Scientist: The target is the flagellar biosynthesis repressor FlbT from Pleomorphomonadaceae, possibly just one domain of it: MKKPIQLVIRAGERFFVNGAVIRFAQKTPIELMNDAVFLLEQHVLHAEDTTTPLRQLYFSVQAMLIDPANRQPAETLYLGLHTSLLTAVRSPELRAGLLDIGMLVSDGRLVDALKAIRALYPVEAAILGASPADPMPSGKEFSDDCSKRDARRGRVAATY

The starting minibinder is: NKSTLLSLIAAQLFKRYFKDFYAKLLLNDDDVDDDDIKEIVDKQAEAFEETLKEYRESGYLKISDKTIKETVKAFRKIQLSQYRNWKKLKKS

A model of the two together, with the target as the first chain:
Amino acid sequence: MKKPIQLVIRAGERFFVNGAVIRFAQKTPIELMNDAVFLLEQHVLHAEDTTTPLRQLYFSVQAMLIDPANRQPAETLYLGLHTSLLTAVRSPELRAGLLDIGMLVSDGRLVDALKAIRALYPVEAAILGASPADPMPSGKEFSDDCSKRDARRGRVAATY
Amino acid sequence: NKSTLLSLIAAQLFKRYFKDFYAKLLLNDDDVDDDDIKEIVDKQAEAFEETLKEYRESGYLKISDKTIKETVKAFRKIQLSQYRNWKKLKKS
Repeated sequence: MKKPIQLVIRAGERFFVNGAVIRFAQKTPIELMNDAVFLLEQHVLHAEDTTTPLRQLYFSVQAMLIDPANRQPAETLYLGLHTSLLTAVRSPELRAGLLDIGMLVSDGRLVDALKAIRALYPVEAAILGASPADPMPSGKEFSDDCSKRDARRGRVAATY
Repeated sequence: NKSTLLSLIAAQLFKRYFKDFYAKLLLNDDDVDDDDIKEIVDKQAEAFEETLKEYRESGYLKISDKTIKETVKAFRKIQLSQYRNWKKLKKS
């Protein structure tokens, strides 16, 4: 690809790139000189926040990205969820977005797919009644280690 | 990695039980009420707990009884929210 991607990694946060997990001790600006499949910890969806169908779809794409060597189970889950969403949803905006997401994932553009899913969250929220999906009200869920205040309670960082 | 393993187990169980739920929902969304959802989730939670105990016994997972109980409770809450939101989304 032609343009570098500039990122600023927060102190202590993890950066997921091509199956590697890197932690930076301090705030570190970096520049990706070519396209890479990556995920910033601030964009990690935590288990307690996976409360809606679109967030479940996001989780499946995230799983394909985090562990590319063992992608198949996550991809199978993604395909089932994507098909089910297309058959369930009547909203033209949500349907168009789901088709775009399908093309992005098919092209291996997982970072773009995650962005496209997030962009549909407001559309889903309107259908579901203006965010009745609160995070898990108590406790930690699928993690031995958690707590990003950025995630507004209940965010659980993936531990590697 | 424990967190990743737990998430994969949860995803596998969701996929297994979601099929029958969704098939009923496609036929008639009134055929799946909140009591049906609670029953599905209870069965999933039982299967999740049994899987965690099996993995502990085989040595794949190091986890206390307390952590199992807390994890299963959290799993149940997340699955309830998922099934309820799938029903809402289909109805729209």

Every structure and binding effect we discuss is a computational prediction rather than a measurement.

What happens when the binder takes S7R, S81H and Q82Y?

Colleague: It ranks far worse, with no reliable placement on the target. Originally S7, in helix 1, rests on target F59. In helix 3, S81 lies against target T51, and Q82 hydrogen-bonds to the backbone of target T50 and T52. All three replacements add bulk, so crowding is plausible, but none can be singled out.

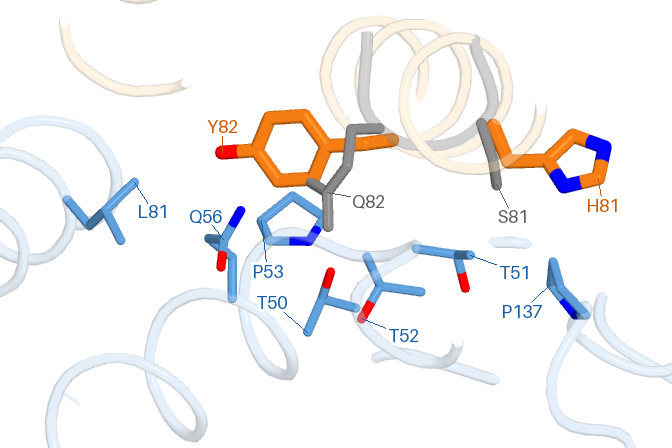
Binder Q82Y and S81H near target T50, T51, T52 and Q56, with old side chains gray, new ones orange and target residues blue. Throughout, dashed lines are the polar contacts of just the one model drawn; the text counts only contacts that most of the models share.

Scientist: Back on the starting design, how do Y22H, T71L and Q82T fare?

Colleague: The calculation strongly disfavors them and settles on no pose. Y22, in helix 1, hydrogen-bonds to target T87 and the backbone of S84 and A88, while binder T71 has no stable contact. Histidine and threonine may be too short to reproduce the bonds of Y22 and Q82.

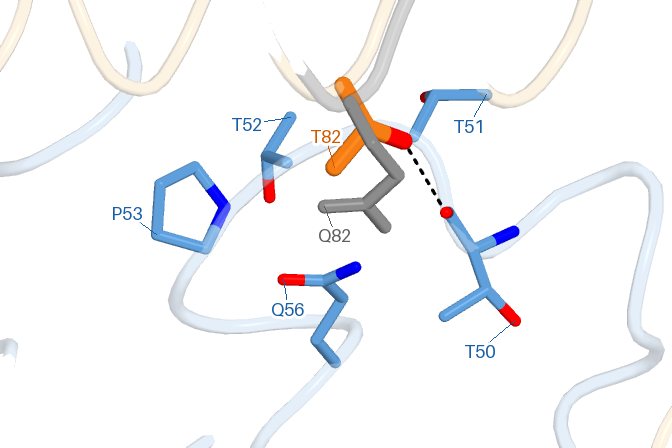
Binder Q82T beside target T50, T51, T52 and Q56.

Scientist: And Y22H together with K2F and I78R?

Colleague: That also ranks far worse, without a dependable pose. K2 has no regular partner, and I78, in helix 3, leans on target E48. Arginine might seem to suit that glutamate, but no pairing can be established. Y22H is common to two poor results, though never tested alone.

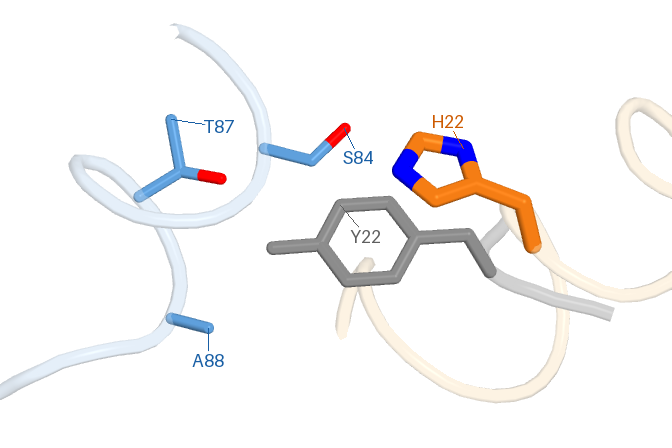
Binder Y22H near target S84, T87 and A88.

Scientist: What about L6R, F14Y and L89F?

Colleague: The modelled interface deteriorates sharply, leaving the binder's position uncertain. L6 makes no lasting contact, F14 in helix 1 touches target Q56, and L89 in helix 3 nestles among target P53, V89 and I127. A rigid ring may fit that nonpolar patch less well than leucine.

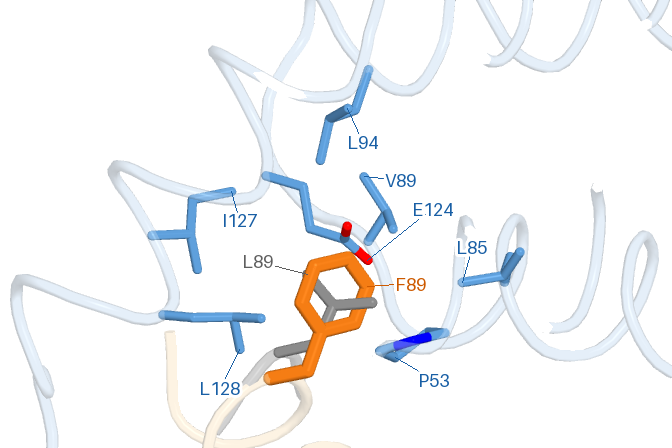
Binder L89F among target P53, V89, I127 and L128.

Scientist: What comes of S7D, Y22R and I78A?

Colleague: This variant ranks far better and becomes the incumbent. D7 keeps serine's contact with target F59 and adds hydrogen bonds to target H46 and the A47 backbone, despite the like charge of E48 nearby. R22 trades tyrosine's contacts for a hydrogen bond to target S84, and A78 still touches target E48.

The pose shifts too: binder F14 and K15 reach target L77, and binder N1 bonds to target R14, while Q82 loses its bond to target T52. Aspartate is a good hydrogen-bond acceptor and may anchor helix 1, but the credit belongs to the set.

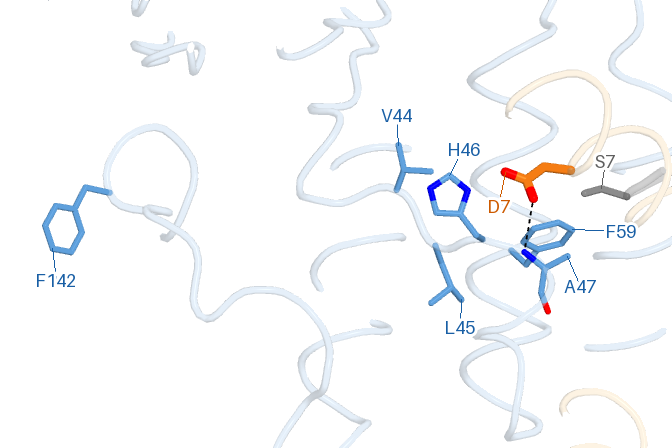
Binder S7D beside target H46, A47 and F59.

Scientist: Starting from there, what do D7S, A11S and N85K do?

Colleague: They are heavily disfavored, and no trustworthy pose emerges. Position 7 gives up its carboxylate, and a hydroxyl arrives where A11, in helix 1, meets target F59. N85, in helix 3, bonds to the target's T51 backbone, which a long lysine may do poorly. Any of these could be responsible.

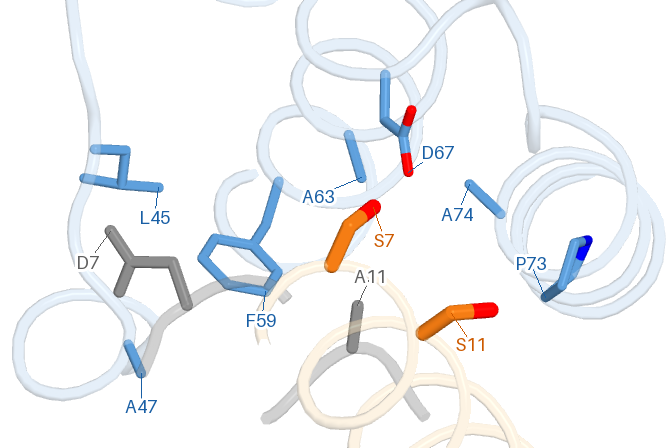
Binder D7S and A11S near target A47, F59 and A63.

Scientist: How does the incumbent respond to A11L, F14R and N85A?

Colleague: It ranks far worse and cannot be placed reliably. Leucine enlarges the side chain facing target F59. F14R puts a charge where a ring lies against target T50, Q56, F59 and L77, and N85A removes the amide that bonds to target T51. The latter two look costly chemically, though this step cannot separate them from A11L.

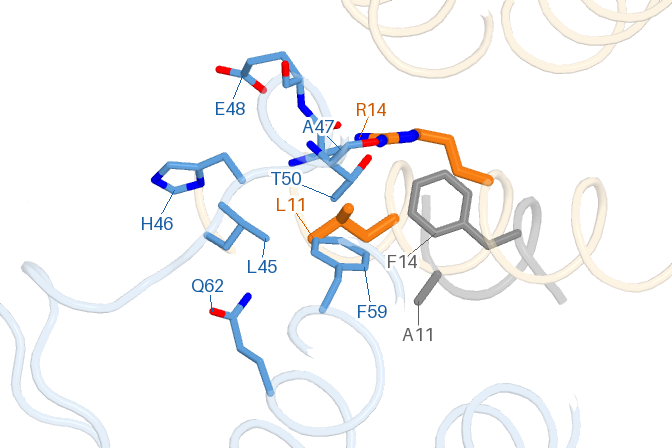
Binder F14R and A11L, with target A47, E48, T50 and F59.

Scientist: And N1D, Q12I and F18Y?

Colleague: The modelled interface deteriorates badly, with no credible pose. In the incumbent, N1 bonds to target R14, Q12 grazes target P73, and F18, in helix 1, sits on target L81 and S84. Tyrosine's hydroxyl might be awkward beside that leucine, but the old contacts offer no clear explanation.

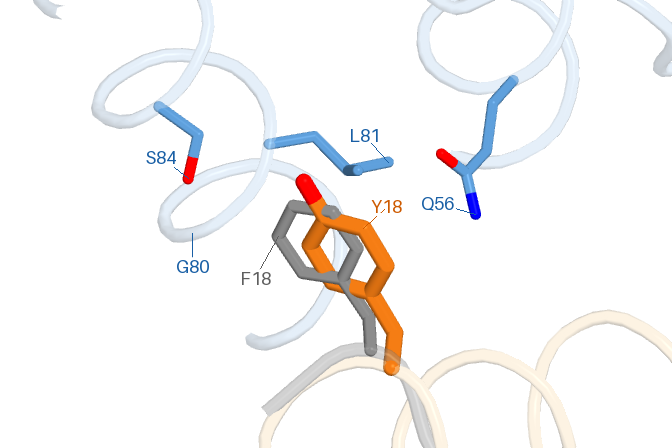
Binder F18Y near target G80, L81 and S84.

Scientist: Where do A11D, F75W and K90Y lead?

Colleague: To a far worse ranking and an unresolved pose. F75 and K90, in helix 3, only brush target A47 and A88 respectively. A11D places a carboxylate against target F59, where shedding water would be expensive. That is my suspicion, although the larger aromatics could also interfere.

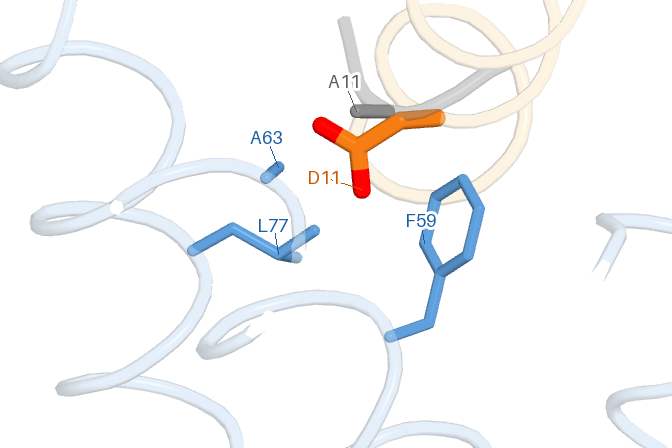
Binder A11D facing target F59, A63 and L77.

Scientist: What is the result of N1K, D7F and Q82H?

Colleague: The calculation strongly disfavors the set and gives no firm placement. Lysine brings a positive charge toward target R14, and phenylalanine cannot make D7's side-chain hydrogen bonds. Histidine puts a ring where Q82 bonds to target Q56 and the T50 backbone. Each is a possible liability.

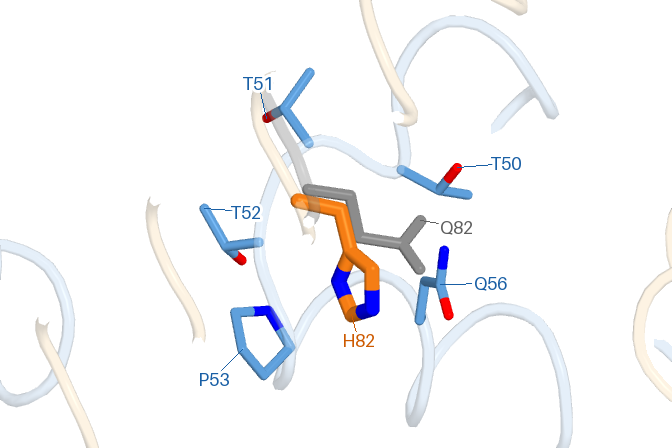
Binder Q82H beside target T50, T51 and Q56.

Scientist: How about S3N, F18Q and R22Y?

Colleague: They rank far worse. S3, in helix 1, hydrogen-bonds to target H46, whereas N3 only skims H46 and R14. Q18 keeps target L81 but loses S84. The restored tyrosine lies on target L81 and S84 without arginine's hydrogen bond, and binder Q82 loses its bond to target T50. The cost may be spread across these losses.

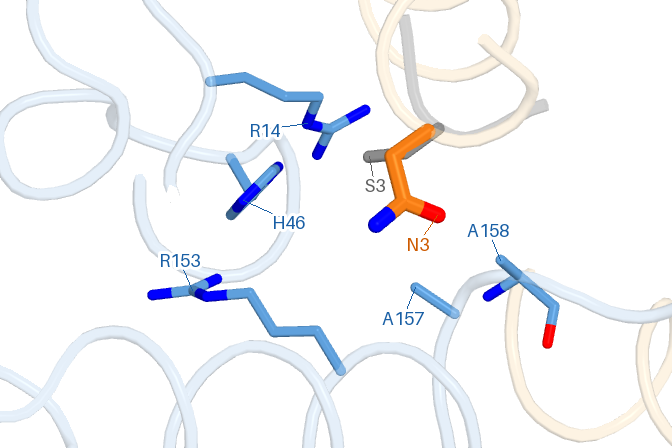
Binder S3N near target R14 and H46.

Scientist: What do S3Q, A11L and Q82A give?

Colleague: The modelled interface improves, making this the new incumbent. Where alanine touches only target F59, L11 also reaches P73, A74 and L77, apparently filling a hydrophobic hollow. Q3 rests against target H46 in place of serine's hydrogen bond. A82 gives up the bonds to target T50 and Q56 but retains the backbone-to-backbone bond with T51, and binder Q79 now bonds to target Q56.

So glutamine is dispensable at binder position 82, and the earlier tyrosine, threonine and histidine may have been awkward shapes. The poor result with A11L before probably reflects F14R or N85A, although no replacement here is isolated.

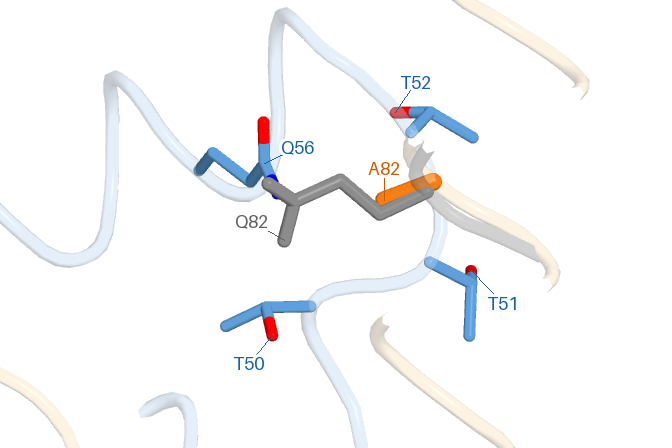
Binder Q82A beside target T50, T51, T52 and Q56.

Scientist: On that design, what follows from L8K, A10V and L11I?

Colleague: The ranking is essentially level, so the incumbent stays. In helix 1, K8 turns a glancing contact with target D67 into a salt bridge and touches N70. V10 goes from grazing target A47 to lying against A47 and F59, and I11 keeps leucine's partners while adding target A63. However, binder Q3 and D7 both lose target H46, which may cancel the gains.

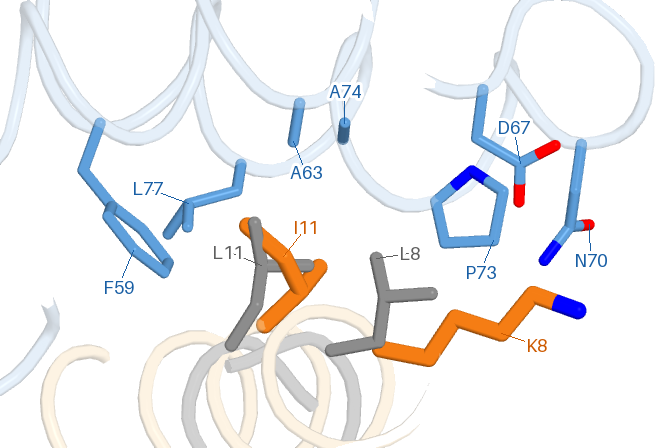
Binder L11I and L8K near target F59, A63, D67, N70 and L77.

Scientist: And A10K, L11A and Q12S?

Colleague: That ranks far worse. K10 gains a salt bridge with target E48 and closer contact with A47, but A11 retains only target F59, and S12 loses glutamine's contact with target P73. The pose moves, and D7 loses its packing against target H46 and its bond to the A47 backbone. The salt bridge apparently cannot offset these losses.

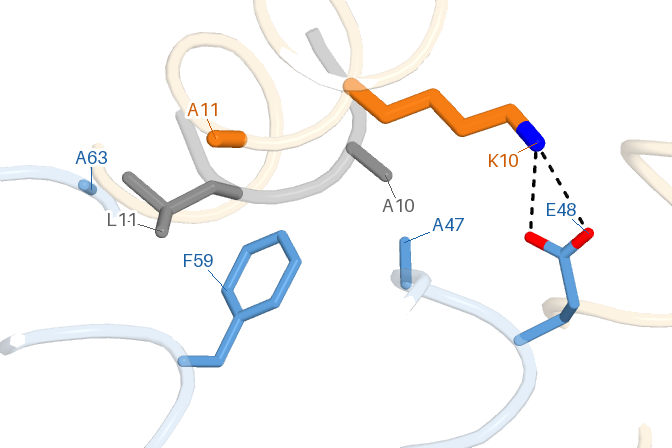
Binder L11A and A10K, with target A47, E48, F59 and A63.

Scientist: How do N1Q, W86L and K90W turn out?

Colleague: They are strongly disfavored. Q1, like N1 in the incumbent, hardly reaches target R14. W86, in helix 3, spans target P53, S84 and L85 and hydrogen-bonds to Q56, whereas leucine keeps only P53. W90 settles on target T87 and A88, improving on lysine's faint contacts, while binder L26 loses target S84. Losing the broad indole at position 86 and its hydrogen-bond donor seems the likeliest cause.

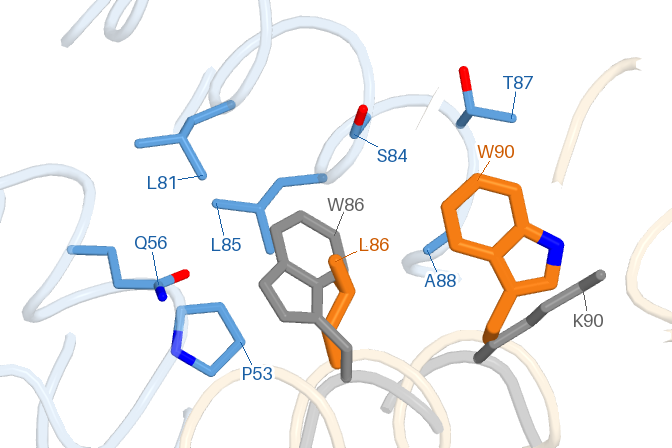
Binder W86L and K90W near target P53, Q56, S84, L85, T87 and A88.

Scientist: Which design ranks best overall?

Colleague: The one carrying S7D, Y22R and I78A plus S3Q, A11L and Q82A. It ranks far better than the start, and its interface is predicted with confidence: NKQTLLDLIALQLFKRYFKDFRAKLLLNDDDVDDDDIKEIVDKQAEAFEETLKEYRESGYLKISDKTIKETVKAFRKAQLSAYRNWKKLKKS

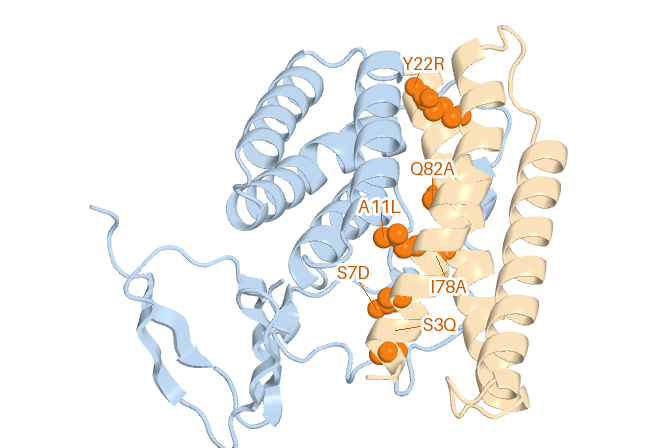
The final complex, with the target pale blue, the binder pale orange and side chains that differ from the start as orange spheres.

Scientist: What does this target want from a binder?

Colleague: With the caution that replacements always come in groups, the predictions favor nonpolar packing flanked by hydrogen bonds. On binder helix 1, that means aspartate at 7 for target H46 and A47, and leucine or isoleucine at 11 for the hollow around target F59, P73, A74 and L77. Phenylalanines at 14 and 18 cover target L77 and L81, and arginine at 22 bonds to target S84.

On helix 3, they favor alanines at 78 and 82, with Q79, S81 and N85 bonding to the target's T50, T51 and Q56. Tryptophan at 86 and leucine at 89 cover the patch around target P53.

The things to avoid appear to be charged or polar replacements at binder positions 11, 14 and 18, rings at 82, a smaller residue at 86, and new salt bridges that come at the expense of existing contacts.